The target is the bacterial addiction module toxin RelE.

Target sequence: MSPRLFKTKRFSMQVGKAWIDDDELREAFTEMLNGQGDNLGGGVWKKRLNANRHRSIVLAKGGHYWIYQFLYAKKDQSNISPRQLADLRKLAKTYGGLTEMEIQRLLDMKEFVEIPHE

Starting minibinder sequence: DKKREREFEKQFYFYLALDIAAVYRLLGNKNDEEFEKLLERFMKFFPENEEEYKELKRARDEIREERRRRR

Here is the predicted structure of the unmutated complex.
């Protein structure tokens, strides 16, 4: 099964404000599938966006669902803290265990937005 | 510097808390107490009179209501 790509409702608002479109998110996703990015372990990735002006946190435990979770400007923070990473890993584990029906429920609730690719 | 770091942490946990609340409402009673404790920890970053606190409190209360309905 090919992986599916999503952005959360909050991430969608953040990229809208930063003028980061889905084409860039798809490109970054392809790069992560090829191992390009910071794999922080536990299904948590950090990926540069917007000509390195932004960083994204992406959750992909198990590899089937890839979820853009949080966007921040490089100038505001260089690294997430160990506690933040631990909390992200908890969510990544939960997302990785979602069934297709539960994913559809998140889409119906508009908490997730699917980014078509391929 | 300390102010910028604090504001980043508040935004990070506000957004994380809302995403967590949405998915755990969907999953029902599984790990409800653990999730409630997470939301309560995140609420500490906000004064009770701020809109962020009120929104996180509403999310926590919704999780409590969902858990109660499934008993």
């Amino acid at each position: 099964m090919s992986p599916r790509l999503f952005k959360t409702k909050r991430f969608s608002m953040q990229v809208g404000k930063a003028w980061i479109d889905d084409d860039e998110l798809r490109e970054a996703f392809t790069e992560m599938l090829n191992g390009q990015g910071d794999n922080l372990g536990g299904g948590v990735w950090k990926k540069r966006l917007n000509a390195n002006r932004h960083r994204s946190i992406v959750l992909a435990k198990g590899g089937h669902y890839w979820i853009y979770q949080f966007l921040y400007a490089k100038k505001d923070q260089s690294n997430i803290s160990p506690r933040q990473l631990a909390d992200l890993r908890k969510l990544a584990k939960t997302y990785g265990g979602l069934t297709e029906m539960e994913i559809q429920r998140l889409l119906d609730m508009k908490e997730f937005v699917e980014i078509p690719h391929e | 510097d300390k102010k910028r770091e604090r504001e980043f942490e508040k935004q990070f946990y506000f957004y994380l808390a809302l995403d967590i609340a949405a998915v755990y409402r969907l999953l029902g009673n599984k790990n409800d107490e653990e999730f409630e404790k997470l939301l309560e920890r995140f609420m500490k970053f906000f004064p009770e009179n701020e809109e962020e606190y009120k929104e996180l409190k509403r999310a926590r209360d919704e999780i409590r209501e969902e858990r109660r309905r499934r008993r």

All structures and effects on binding described here are computed estimates, and none has been tested by experiment.

## Step 1: D19W

What does D19W, in the binder's first helix, do to binding? It is expected to hurt badly, so D19 stays.

The aspartate lies against the target's T8, forms a salt bridge with R10 and hydrogen-bonds to Q69. Tryptophan gives these up for the target's L91, Y95 and F112, with a hydrogen bond to Y95. The binder's Y15, L18 and A22 also lose contacts. The large ring probably cannot replace a compact polar anchor without disturbing its neighbors.

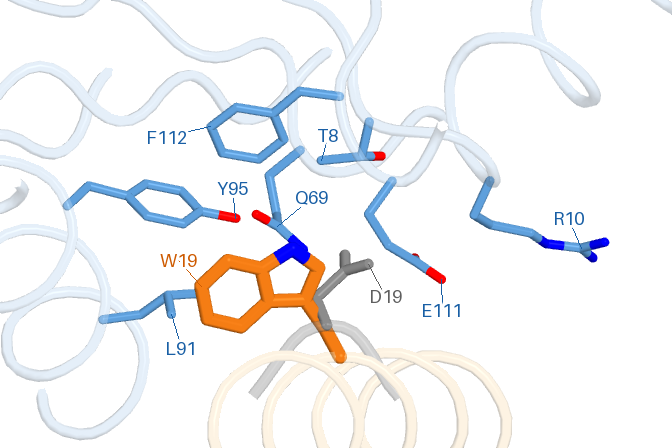
D19W is shown near the target's T8, R10, Q69, L91 and Y95, with the old side chain gray, the new one orange and target residues blue. Here and below, any dashes link polar atoms that lie close in one sampled model; some don't hold up in repeat predictions, and the text doesn't count them.

## Step 2: A22S

How does A22S, one turn further along, fare? It is predicted to be harmless but no better, and the working design keeps A22.

Both side chains rest against the target's E111. Serine's hydroxyl finds no hydrogen bond there, so one small residue seems to serve as well as the other.

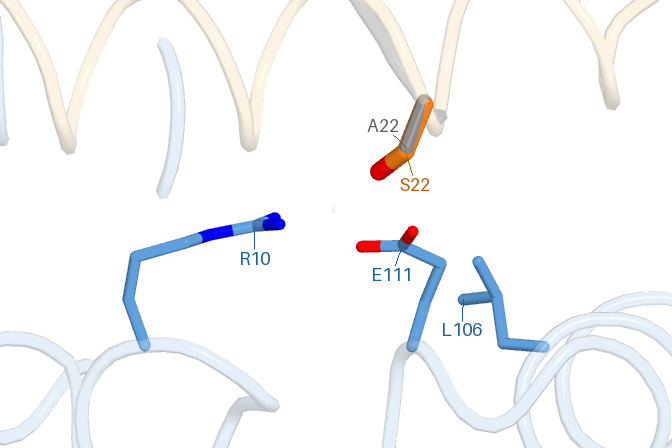
A22S is shown with the target's R10, L106 and E111.

## Step 3: L18Y

What follows from L18Y in the first helix? Little difference is expected, and the change is set aside.

Tyrosine keeps leucine's contact with the target's R10 and adds a hydrogen bond to E111. Meanwhile the binder's D19 moves away from the like charge of E111, but salt bridges from binder D19 to target R10 and from binder E34 to target K90 disappear. Gains and losses may cancel.

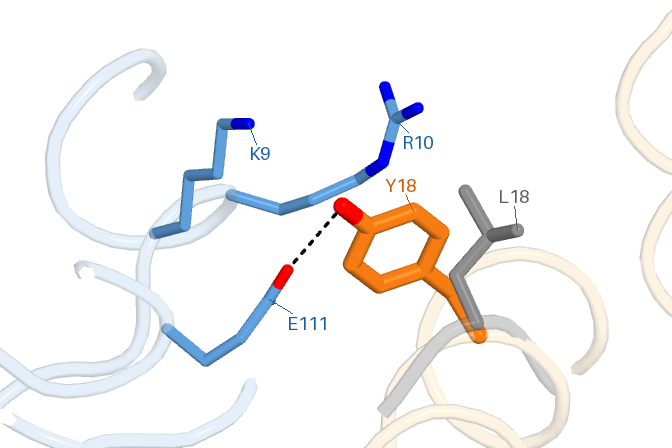
L18Y is shown with the target's K9, R10 and E111.

## Step 4: Q11R

Does the positive charge of Q11R matter? The change is predicted to be neutral and is not kept.

Like glutamine, arginine lies along the target's F70 from the first helix. It also hydrogen-bonds to the backbone of target L71, but an extra bond from a flexible side chain may be worth little when water can supply the same.

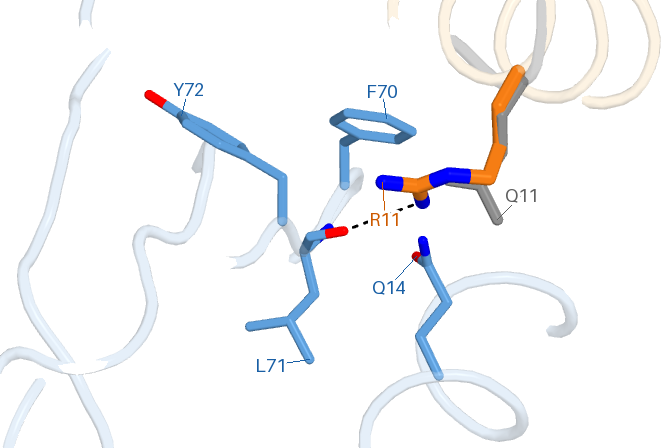
Q11R is shown with the target's F70, L71 and Y72.

## Step 5: F8Q

What happens when F8Q removes a ring early in the first helix? This is predicted to be harmless, with no gain, so F8 remains.

Phenylalanine touches the target's F70, Y72 and Q77, and glutamine retains all but Y72. The binder's Q11 loses touch with target F70, while its R4 gains a salt bridge to target D76. An aromatic ring appears optional here.

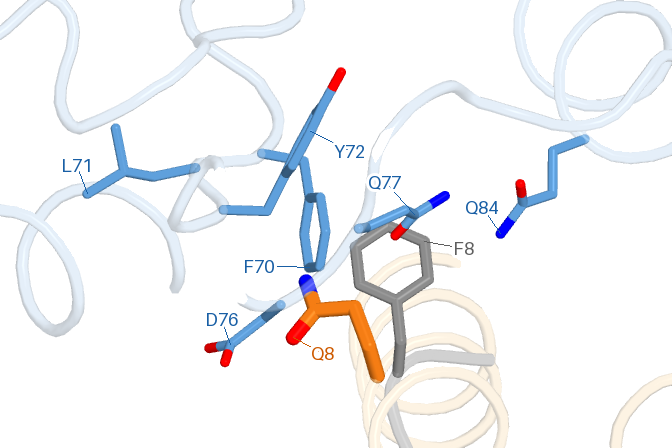
F8Q is shown with the target's F70, Y72, D76 and Q77.

## Step 6: E9H

And E9H, at the next position? It is expected neither to help nor to hurt, and E9 is retained.

Glutamate only grazes the target's Q84, as does histidine, so there is little direct interaction to alter. The salt bridge from binder R4 to target D76 appears again without a predicted benefit.

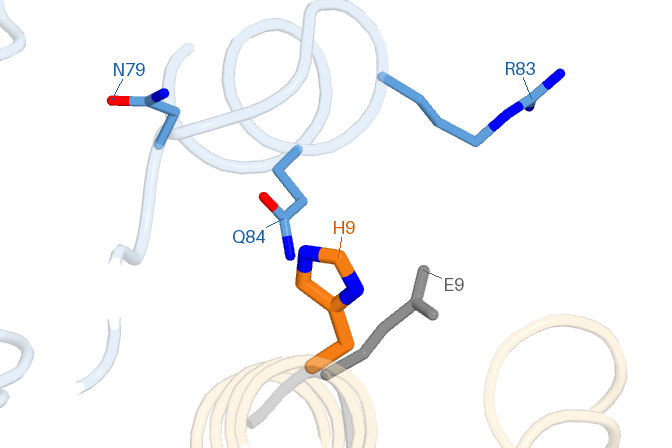
E9H is shown with the target's N79, R83 and Q84.

## Step 7: F12H

What comes of exchanging one ring for another with F12H? The change is predicted to be harmful and is dropped.

From the first helix, F12 nestles among the target's F70, Q84 and L88. Histidine still touches F70 and L88 and makes hydrogen bonds to Q69 and Q84. A smaller, polar ring probably suits these hydrophobic neighbors less well, and the new bonds may not repay the cost of shedding its water.

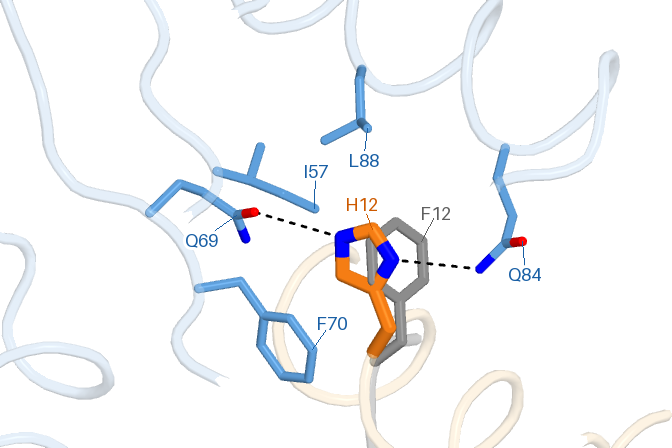
F12H is shown with the target's Q69, F70, Q84 and L88.

## Step 8: L26V

How does L26V, near the end of the first helix, affect binding? It is expected to help, and it enters the working design.

Leucine meets the target's E102, R105 and L106. Valine keeps the last two, and its backbone now hydrogen-bonds to R105. Next door, the binder's R25 reaches target M109. The shorter side chain may let this end of the helix settle closer while remaining hydrophobic against L106.

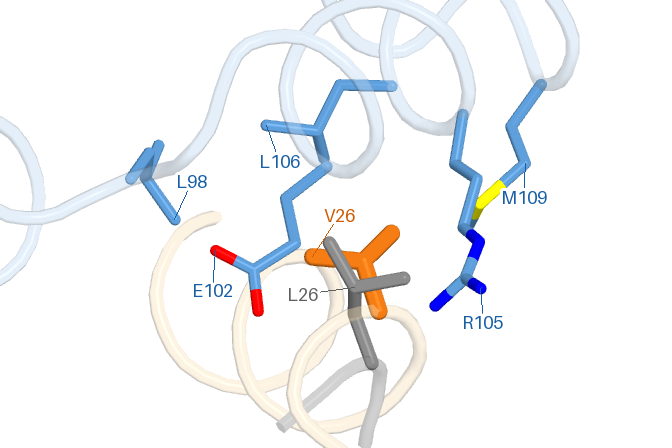
L26V is shown with the target's E102, R105, L106 and M109.

## Step 9: L18V

What does the same substitution do at position 18? L18V is predicted to be helpful and is carried forward alongside V26.

Both residues touch the target's R10, and the differences lie elsewhere. The binder's F14, L16 and V23 gain contacts with target R10, D87 and T94, respectively, although D19 loses its salt bridge to R10. Valine may allow a better seating of the helix. Since tyrosine was tolerated here, this looks like a subtle matter of fit rather than a strict size limit.

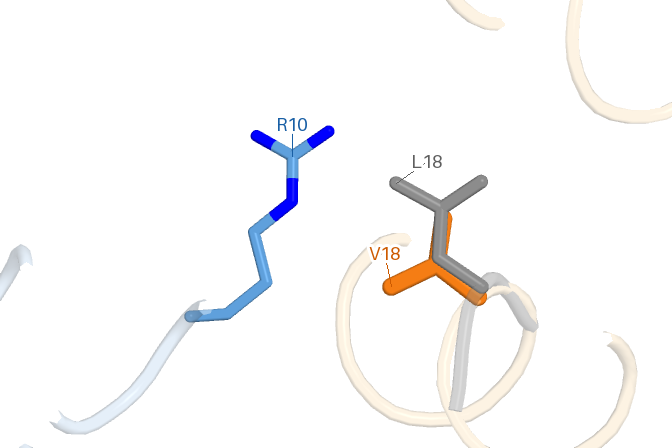
L18V is shown with the target's R10.

## Step 10: E9Y

What is the effect of E9Y? It is predicted to be very harmful, so the working design keeps E9.

Tyrosine presses against the target's Q84, which glutamate only brushed. Further along the helix, binder F14 loses target R10, and binder V23 loses T94 and L98. Histidine was tolerated in an earlier background, so the longer tyrosine may be nudging the helix out of place, though the contacts do not explain so large a penalty.

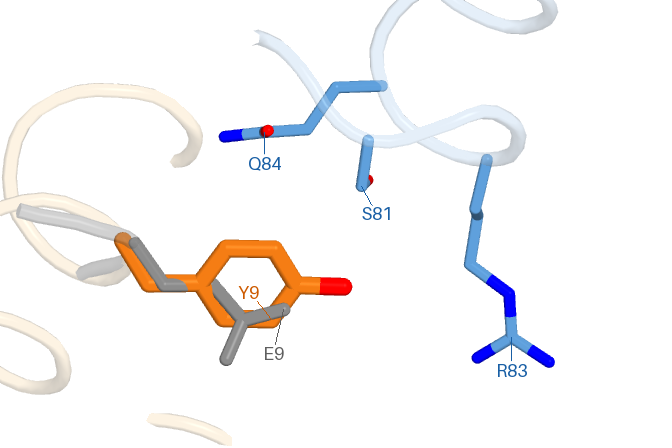
E9Y is shown with the target's S81, R83 and Q84.

## Step 11: L27M

Does L27M, at the end of the first helix, make a difference? Essentially none is expected, and L27 stays.

Flexible methionine keeps leucine's contact with the target's L98 and adds T94. The binder's V23 loses both of those partners, so the contacts largely pass from one residue to another. Binder F14 also parts from target R10. These losses match those of step 10, a warning against blaming them alone for that result.

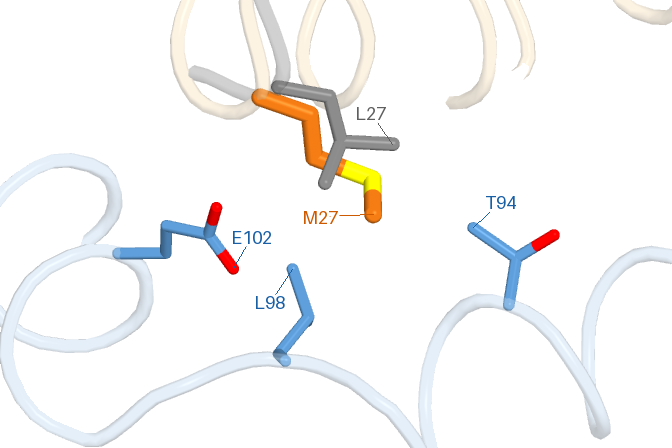
L27M is shown with the target's T94, L98 and E102.

## Step 12: Y15N

What does Y15N do in the middle of the first helix? It is expected to help and joins V18 and V26 in the working design.

Tyrosine lies against the target's R10, Q14 and F70. Asparagine lets go of Q14, keeps the other two, and hydrogen-bonds to R10 and the backbone of Q69. Its short amide seems well matched to these polar partners. Elsewhere, binder F8 gains target S78, while binder L27 loosens from target L98 and binder E55 loses a salt bridge to target R10.

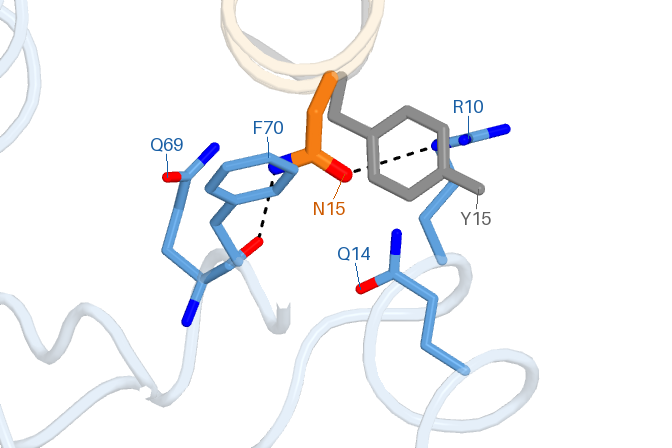
Y15N is shown with the target's R10, Q14, Q69 and F70.

## Step 13: I20L

How does the conservative change I20L turn out? It is expected to hurt and is not adopted.

In the working design, I20 of the first helix makes only glancing contact with the target's L91. Leucine touches it more fully, while binder F8 loses target S78. These contacts do not account for the result, though isoleucine's branching may fit better within the binder itself.

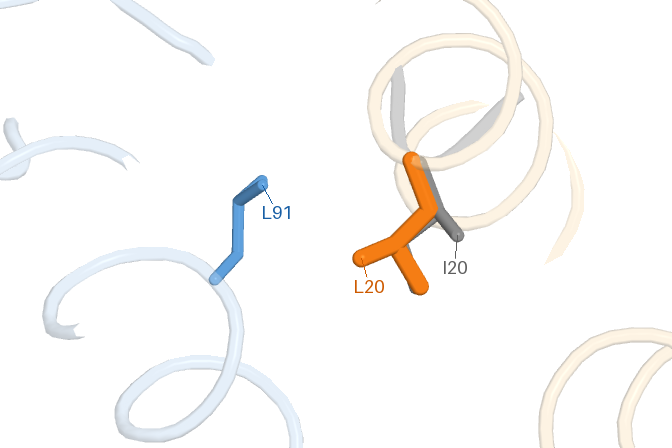
I20L is shown with the target's L91.

## Step 14: F45Y

What about F45Y, in the binder's second helix? It is predicted to be harmless, without benefit, and F45 is kept.

Neither ring makes lasting contact with the target, so the added hydroxyl presumably has nothing to offer the interface.

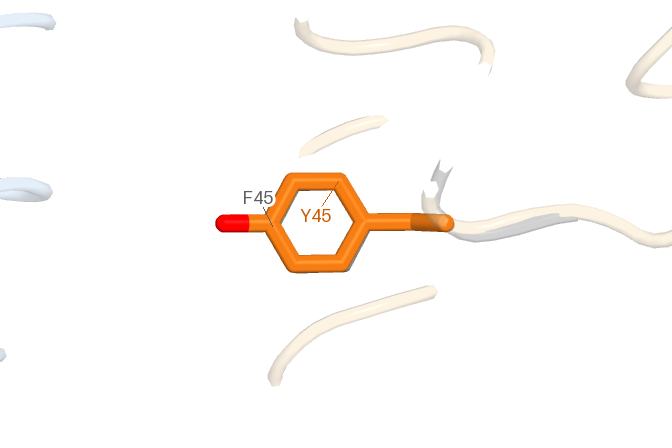
F45Y is shown, with no target residue close enough to be drawn.

## Step 15: Q11E

Does a negative charge from Q11E alter binding? No real effect is expected, so Q11 remains.

Glutamate leans on the target's F70 just as glutamine does. With arginine also tolerated, this contact probably depends on the side chain's carbon stem more than on the charge at its tip.

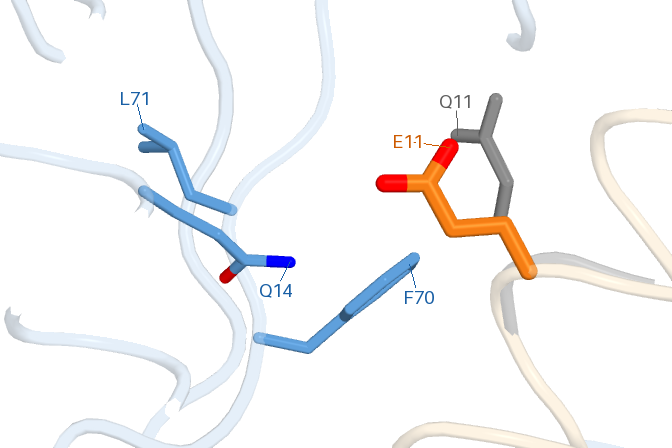
Q11E is shown with the target's Q14, F70 and L71.

## Step 16: L27Y

What happens with an aromatic ring at position 27? L27Y is predicted to be harmful and is discarded.

Leucine now only skims the target's T94, L98 and E102. Tyrosine sits firmly against T94 and L98, but binder V26 loses its backbone hydrogen bond to target R105, and binder F8 loses target S78. Methionine reached T94 and L98 without penalty, so the ring's rigid bulk may be prying the helix end away.

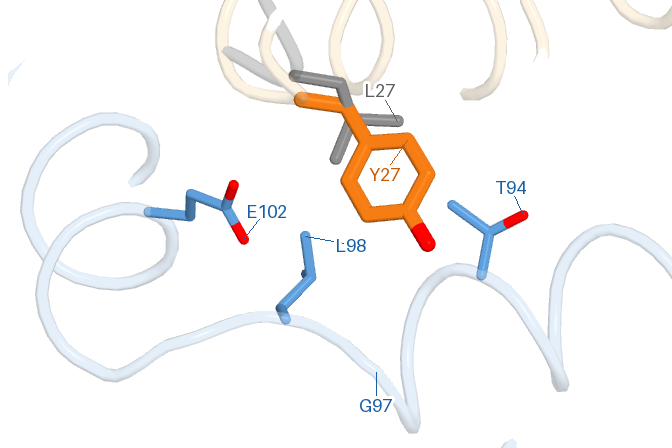
L27Y is shown with the target's T94, L98 and E102.

## Step 17: L27N

And a small polar residue in the same place? L27N is predicted to be neutral, leaving the working design as it is.

Of leucine's faint contacts, asparagine retains only the target's E102. Binder D19 comes near the like charge of target E111, and binder F8 loses target S78, with no apparent net cost. Position 27 seems not to need a hydrophobic side chain.

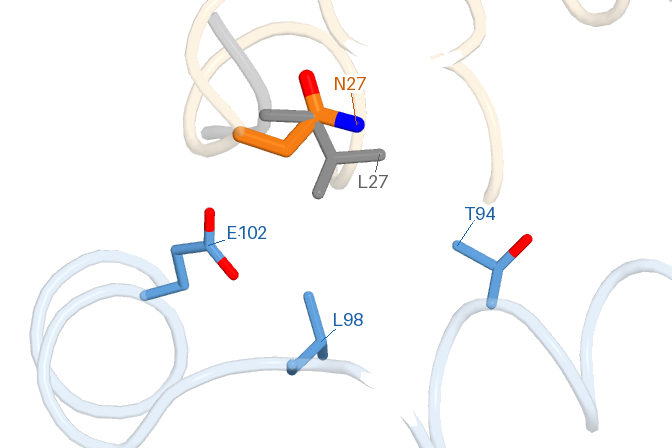
L27N is shown with the target's T94, L98 and E102.

## What the predictions favor

The best design carries Y15N+L18V+L26V. It is predicted to bind far better than the start, and its interface is modeled with confidence.

Final sequence: DKKREREFEKQFYFNLAVDIAAVYRVLGNKNDEEFEKLLERFMKFFPENEEEYKELKRARDEIREERRRRR

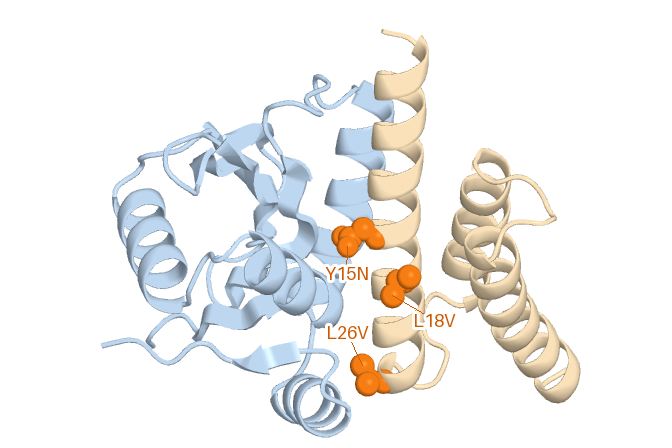
The whole final complex is shown with the target pale blue, the binder pale orange and the side chains that differ from the start as orange spheres.

The binder's first helix carries most of the interface. The predictions favor a hydrophobic ring at binder position 12, against the target's F70 and L88. They favor short polar residues at 15 and 19, where asparagine bonds to target R10 and the Q69 backbone, and aspartate bonds to Q69. Valine is preferred over leucine at 18, beside target R10, and at 26, beside target R105 and L106.

Other modeled contacts come from positions that were never varied. The binder's L16 and V23 cover the target's hydrophobic L91, Y95 and L98. Binder Y13 and R41 engage target D87, and binder K30 forms a salt bridge with target E102.

Binder positions 8, 11, 22 and 45 tolerate the substitutions tried. The predictions argue against histidine at 12, leucine at 20, and the bulky rings of tryptophan at 19 and tyrosine at 9 or 27. Across these steps, an added contact or hydrogen bond is no guarantee of improvement, and every predicted gain comes from a smaller side chain that seems to let the first helix fit RelE better.